The binder covers a face of (2E)-enoyl-[ACP] glycyltransferase from Archangiaceae that is built mainly of β-strands, with a loop at one edge. Aromatic, polar and charged side chains share this surface, and the target sequence may represent just one domain of the enzyme. The binder, a 77-residue helical minibinder, lays its first and third helices against it.

Target sequence: MNTLPEHSAVSRELMDLVLAPYLPPCRYMKQAFARVPDTASANSSLVLHADFVIPSSCYINSTGHFNAVESNICVNQLAYLLFAWSLRGAKDHPFSAEVGPFDMETFREKQLPNMWILSLQTSFRRAINPHGFQGTIEWTHATRTRTKLLLLEMSFRFSDGERGQAEGQVKFGIN

Starting binder: SERARLKQLTEDQLIAQAFKLLTAMNEGDYSDETFAKFEARVDELLAKYAEVSDNPDGEVARMLRALKAEYARQRAQ

Predicted starting complex, target first:
Amino acid sequence: MNTLPEHSAVSRELMDLVLAPYLPPCRYMKQAFARVPDTASANSSLVLHADFVIPSSCYINSTGHFNAVESNICVNQLAYLLFAWSLRGAKDHPFSAEVGPFDMETFREKQLPNMWILSLQTSFRRAINPHGFQGTIEWTHATRTRTKLLLLEMSFRFSDGERGQAEGQVKFGIN
Amino acid sequence: SERARLKQLTEDQLIAQAFKLLTAMNEGDYSDETFAKFEARVDELLAKYAEVSDNPDGEVARMLRALKAEYARQRAQ
């Protein structure tokens, strides 16, 4: 079994697996880098960075900027990818005990019917250029209820590397 | 704070550049010249990061070093 590096580009295989349920025009996430926390380091959070392209809106004529519907789709893609990535390579990350025995086959079965957003808050600071921007998501908290519901909390931000910025928080449930 | 906002903006710009480097790595050849230019660009971005951060092991610096290491690894194959 190979040890994952502290930071690695996320494989095309995993990207495709996570994005397969999305209709092709809505697969906005193009590339990703993820970080495995080092338990000996002060910087021990699980973080994923991703590159995004939205050439046109899939449900409305283009507004010329990154909108709230598109941000929800991108947050969903980020969160799925970070969680799936943690199953393949982040063996002893801070939330492994809460996640428990959860493998990629389970992820494939549960991705659509058993993983949903419980709450999502986004602040749009300045308009983001949809033709090229980046997102970062950090896994900040996990807990299991007595009924075995897995609750995940993540924070995120988007930026086009110029003035465009958005940020927020999302809570996921997995049963 | 205003200082924290300016730091975050610079880090966001550097992350955008890191993804451009990832694209270039995936599309580039493995000639000595291309590799040297890639390494020089990474070192330039690391220097820019050092202007806004006292932490040489911050997230952006780790990403940039990981890119350089990955290119070197792919070139050696």
């Amino acid at each position: 079994m190979n040890t994952l590096p502290e930071h690695s580009a996320v494989s095309r295989e995993l990207m495709d697996l996570v994005l397969a349920p999305y209709l092709p025009p809505c697969r906005y996430m193009k590339q990703a880098f993820a970080r495995v926390p080092d338990t000996a380091s002060a910087n021990s959070s699980l973080v994923l960075h991703a590159d995004f392209v939205i050439p046109s809106s899939c449900y409305i004529n283009s507004t010329g900027h990154f909108n709230a519907v598109e941000s929800n789709i991108c947050v969903n893609q980020l969160a799925y990818l970070l969680f799936a990535w943690s199953l393949r390579g982040a063996k002893d990350h801070p939330f492994s005990a809460e996640v428990g025995p959860f493998d990629m086959e389970t992820f494939r079965e549960k991705q659509l019917p058993n993983m949903w957003i419980l709450s999502l808050q986004t602040s749009f600071r300045r308009a983001i250029n949809p033709h090229g921007f980046q997102g970062t998501i950090e896994w900040t908290h996990a807990t299991r209820t007595r009924t075995k519901l897995l609750l995940l909390e993540m924070s995120f931000r988007f930026s086009d590397g110029e003035r465009g910025q958005a940020e927020g928080q999302v809570k996921f449930g997995i049963n | 704070s205003e200082r924290a906002r300016l730091k975050q903006l610079t880090e966001d710009q550097l992350i955008a550049q890191a993804f451009k480097l990832l694209t270039a790595m995936n599309e580039g050849d493995y000639s000595d010249e291309t590799f040297a230019k890639f390494e020089a660009r990474v070192d330039e971005l690391l220097a820019k990061y050092a202007e806004v951060s006292d932490n040489p092991d911050g997230e952006v610096a780790r990403m940039l070093r990981a890119l350089k290491a990955e290119y070197a690894r792919q070139r050696a194959q």

Every structure and binding effect described here is computed, not measured. Each mutant is made from the current lead, the best design up to that point, and compared with it.

## Mutant 1: position 67

The first substitution is L to F at position 67, in helix 3, where leucine rests against target F33. The prediction is an improvement on the starting binder. F67 keeps F33 and also reaches target M1 and L4, so the larger ring probably covers this nonpolar patch more fully. The mutant becomes the current lead.

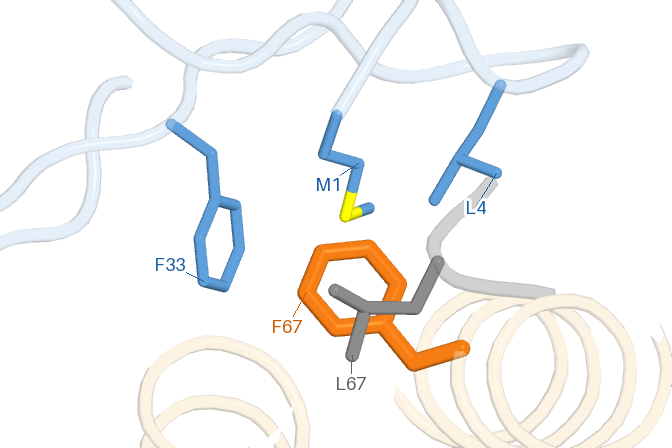
L to F at binder position 67 near target M1, L4 and F33, with the old side chain gray, the new one orange and target residues blue. The close-ups each come from a single predicted structure, whose polar contacts are dashed; the text goes by what most predictions agree on, which may be fewer bonds.

## Mutant 2: positions 42 and 63

V to T at position 42 accompanies M to Q at position 63. V42, in helix 2, has no lasting target contact, while M63 lies against target H7 and F33. In modelled binding, the mutant is inferior to the current lead. The pose shifts, Q63 retains only F33, and T42 stays off the target. An amide may suit these rings poorly, but the two substitutions cannot be separated.

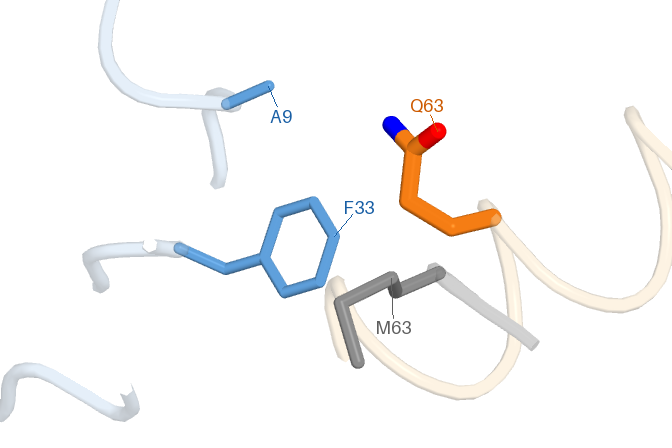
M to Q at position 63 near target A9 and F33, with the old binder laid onto the new pose.

## Mutant 3: positions 67 and 70

F to L at position 67 is paired with E to K at position 70. F67 touches target M1, L4 and F33, and E70 touches L4. When both are introduced, predicted binding declines. Neither new residue holds a contact. Losing the ring probably matters, as mutant 1 suggests, though the charge reversal may contribute.

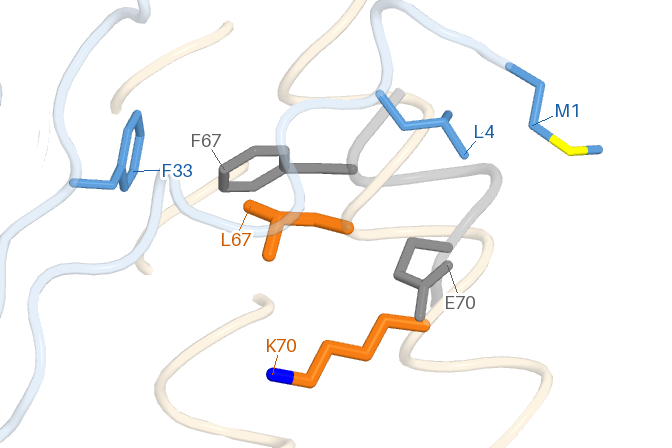
F to L at position 67 and E to K at position 70, near target M1, L4 and F33.

## Mutant 4: position 12

The substitution is D to Y at position 12, in helix 1, where aspartate forms a salt bridge with target R157 and a hydrogen bond with S159. The computed effect on binding is strongly unfavorable. No reliable pose emerges, so new contacts cannot be assigned. A bulky, neutral ring is plausibly a poor replacement for a small carboxylate facing arginine.

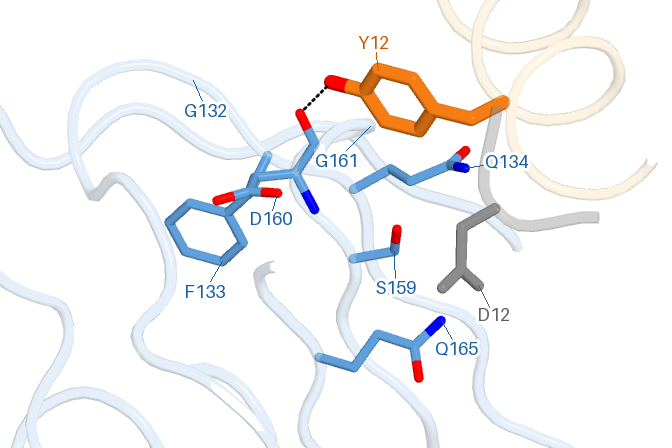
D to Y at position 12, with target residues including Q134, S159, G161 and Q165.

## Mutant 5: position 8

Q to Y at position 8 replaces a helix 1 glutamine that leans on target R157. The prediction is essentially no change from the current lead, which stays in place. Y8 finds no lasting partner, and in a shifted pose binder D12 and Q13 gain hydrogen bonds to target Q134 and E162. The glutamine's contact seems dispensable, or is offset by these gains.

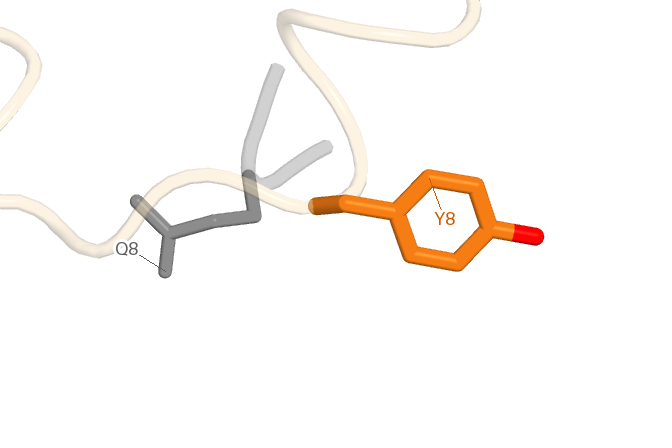
Q to Y at position 8, with the old binder laid onto the new pose and no target residue near enough to draw.

## Mutant 6: position 62

R to V at position 62 alters a helix 3 residue that forms a salt bridge with target E6. For binding the target, this is expected to make the binder inferior to the current lead. V62 makes no persistent contact. Valine lacks arginine's reach and charge and is less comfortable in a helix, any of which could explain the loss.

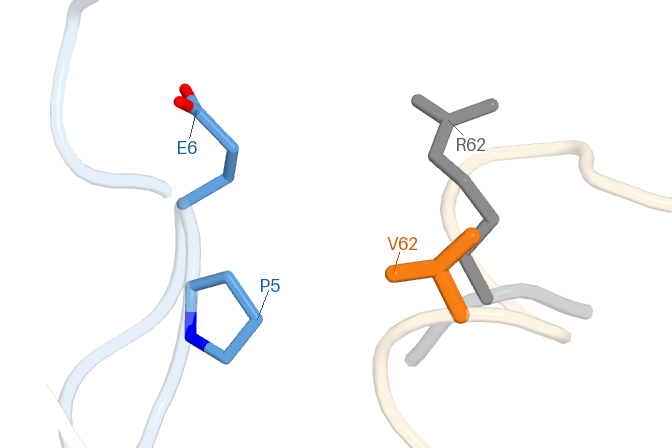
R to V at position 62, near target P5 and E6.

## Mutant 7: position 19

The substitution is F to Y at position 19. This helix 1 ring nestles among target Q31, A32, F33, H49, A50, D51 and Q134. With tyrosine introduced, predicted binding declines sharply. Y19 keeps all those neighbors except A32 and hydrogen-bonds to the H49 backbone, but the pose shifts. The site appears closely fitted to phenylalanine, and the new bond may not repay the cost of accommodating a hydroxyl.

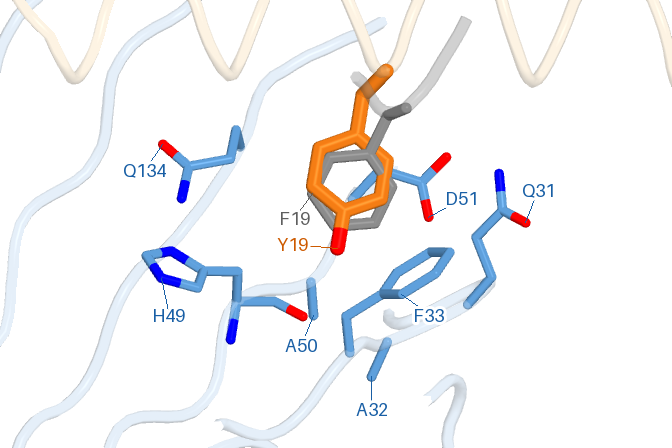
F to Y at position 19, among target Q31, A32, F33, H49, A50, D51 and Q134.

## Mutant 8: position 12

D to P at position 12 replaces the partner of target R157 and S159. The modelled effect on binding is unfavorable. P12 still touches S159, but the salt bridge and hydrogen bond are gone. Proline can also distort a helix, yet with tyrosine faring worse still, the likeliest common cause is the missing carboxylate.

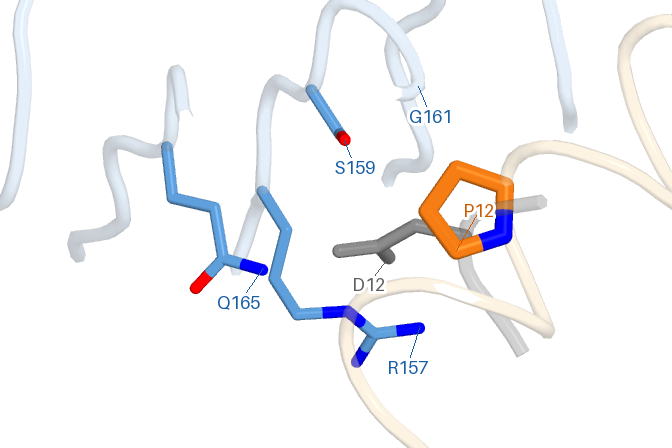
D to P at position 12, near target R157, S159, G161 and Q165.

## Mutant 9: positions 18 and 70

A to R at position 18 comes with E to N at position 70. A18 sits against target F33, and E70 against L4. The prediction is a large regression from the current lead. The mutant has no dependable pose. Arginine may be too large for the space beside F33, although neither substitution is tested alone.

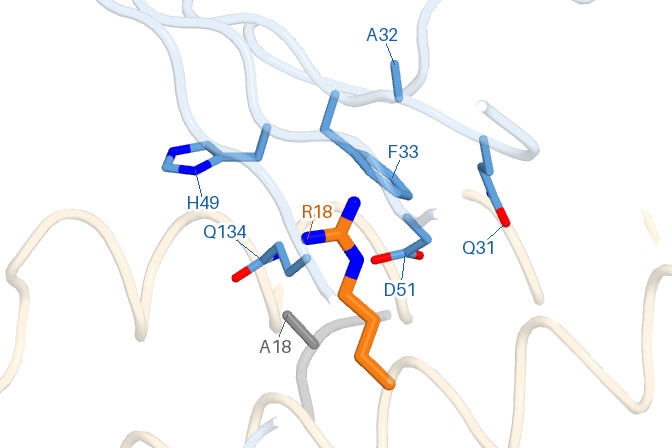
A to R at position 18, with target residues including Q31, F33, H49 and D51.

## Mutant 10: position 63

M to T at position 63 shortens the side chain lying against target H7 and F33. In computed binding, the mutant is about on par with the current lead, and is not carried forward. The pose shifts, and T63 trades methionine's packing for a hydrogen bond to H7. That bond, with new contacts along helix 1, may compensate. Polarity alone therefore cannot explain mutant 2.

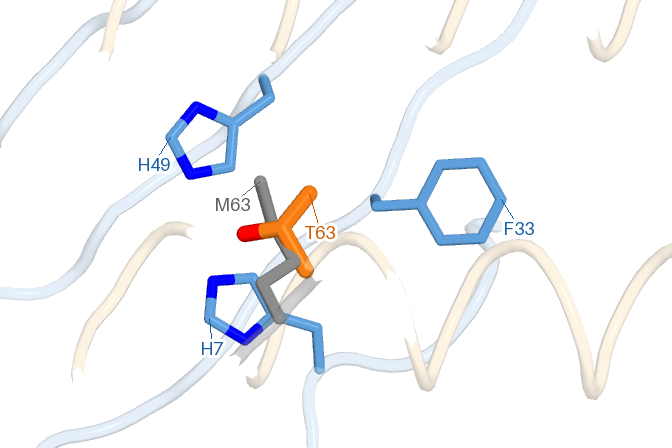
M to T at position 63, near target H7, F33 and H49.

## Mutant 11: positions 63 and 67

M to V at position 63 joins F to S at position 67. Between them, the original residues cover target M1, L4, H7 and F33. When both are introduced, predicted binding falls steeply. No trustworthy pose is found. Shrinking both side chains probably strips helix 3 of much of its nonpolar footing, with each one's share unknown.

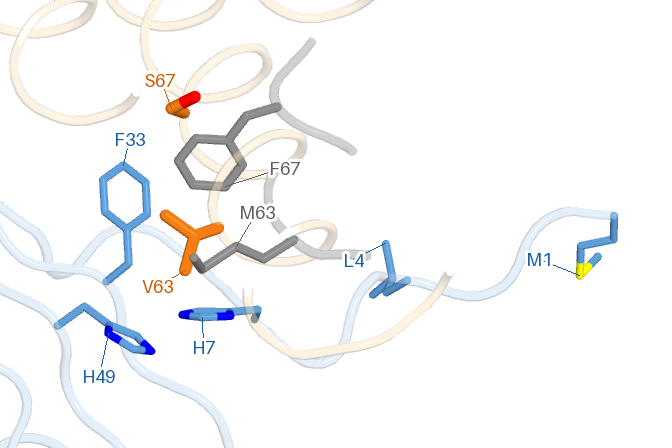
M to V at position 63 and F to S at position 67, near target M1, L4, H7, F33 and H49.

## Mutant 12: positions 13 and 15

Q to L at position 13 is combined with I to Q at position 15. Q13 hydrogen-bonds to the backbone of target G161 in the loop, and I15 rests on H49 and Q134. The expected effect on binding is strongly unfavorable. L13 touches G161 without the bond, while Q15 hydrogen-bonds to H49, T136 and the G135 backbone. Binder F19 loses target F33. The new bonds may not offset disturbed packing and the lost loop bond, but neither substitution can be singled out.

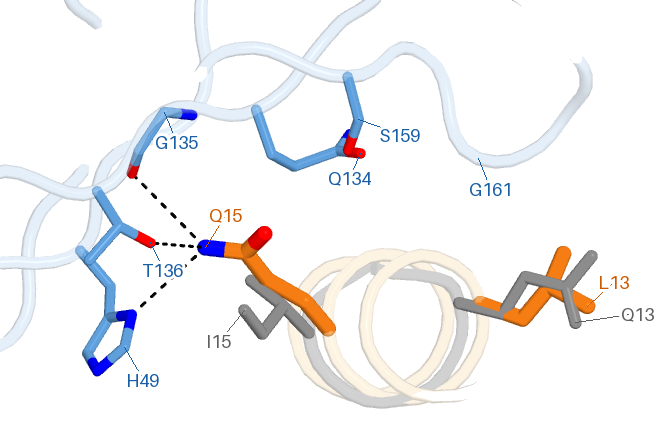
Q to L at position 13 and I to Q at position 15, with target residues including H49, G135, T136 and G161.

## Mutant 13: position 19

F to V at position 19 replaces the ring that spans the strands from target Q31 to Q134. The prediction is a major regression from the current lead. V19 reaches only F33 and D51, and binder T23 loses its hydrogen bond to target Q31. Valine probably underfills the site. Together with tyrosine's result, this suggests that both size and nonpolar character matter.

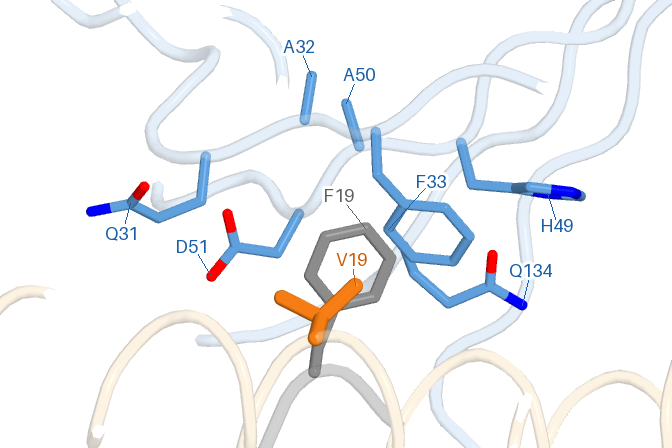
F to V at position 19, among target Q31, A32, F33, H49, A50, D51 and Q134.

## Mutant 14: positions 38 and 66

F to L at position 38 accompanies A to S at position 66. F38, in helix 2, has no regular target contact, and A66 only grazes target L4. In predicted binding, the mutant is superior to the current lead, and replaces it. Neither new residue holds a target contact, and binder F67 loses L4. The contacts do not explain the gain, nor can either substitution be credited alone.

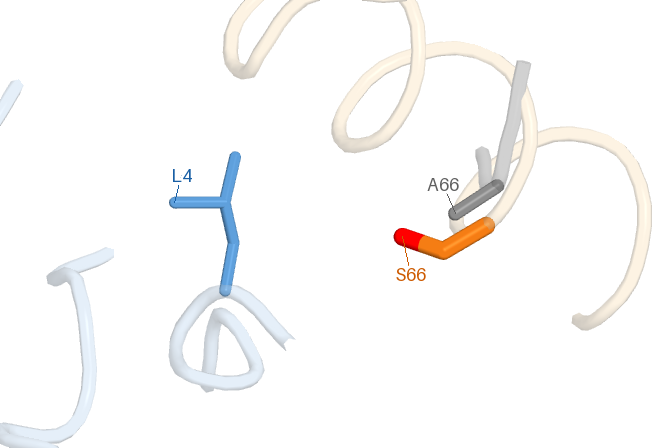
A to S at position 66, near target L4.

## Mutant 15: position 59

The substitution is E to K at position 59, in helix 3, where glutamate forms a salt bridge with target R35 and a hydrogen bond with H7. When lysine is introduced, modelled binding declines severely. No pose can be assigned with confidence. The likely cause is that attraction to R35 becomes repulsion.

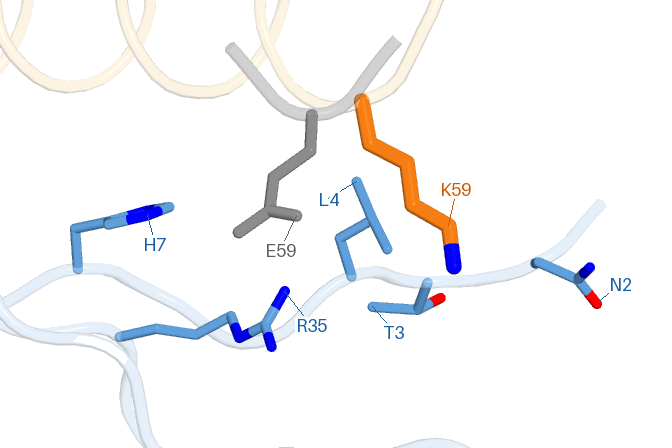
E to K at position 59, with the mutant laid onto the earlier pose and target residues including H7 and R35.

## What the target asks of a binder

The best design is mutant 14, carrying L to F at position 67, F to L at position 38 and A to S at position 66. It is predicted to bind far better than the starting binder, with a confidently modelled interface.

Final binder: SERARLKQLTEDQLIAQAFKLLTAMNEGDYSDETFAKLEARVDELLAKYAEVSDNPDGEVARMLRSFKAEYARQRAQ

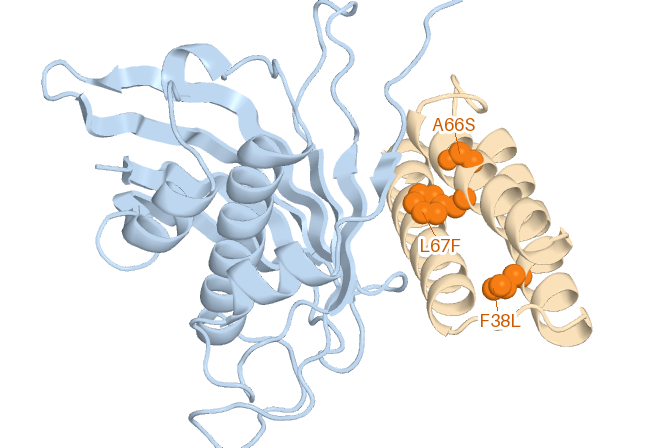
The final complex, with the target pale blue, the binder pale orange and side chains that differ from the start as orange spheres.

The predictions favor a nonpolar center flanked by complementary charges. Binder F19 fills the site around target F33 and H49, and F67 adds a second ring against F33. Acidic side chains at binder positions 12 and 59 meet target R157 and R35. Arginine is preferred to valine at position 62, although its salt bridge is absent from the final model.

Evidence from paired substitutions more tentatively supports a small residue at binder position 18, a nonpolar one at 15 and a hydrogen-bonding one at 13. Position 8 tolerates tyrosine, and position 63 accepts methionine or threonine. L38 and S66 are favored as a pair, for reasons that remain unclear.

The predictions argue against shrinking or hydroxylating F19, removing either key carboxylate, and shortening positions 63 and 67 together. On this surface, extra hydrogen bonds do not reliably make up for a disturbed fit.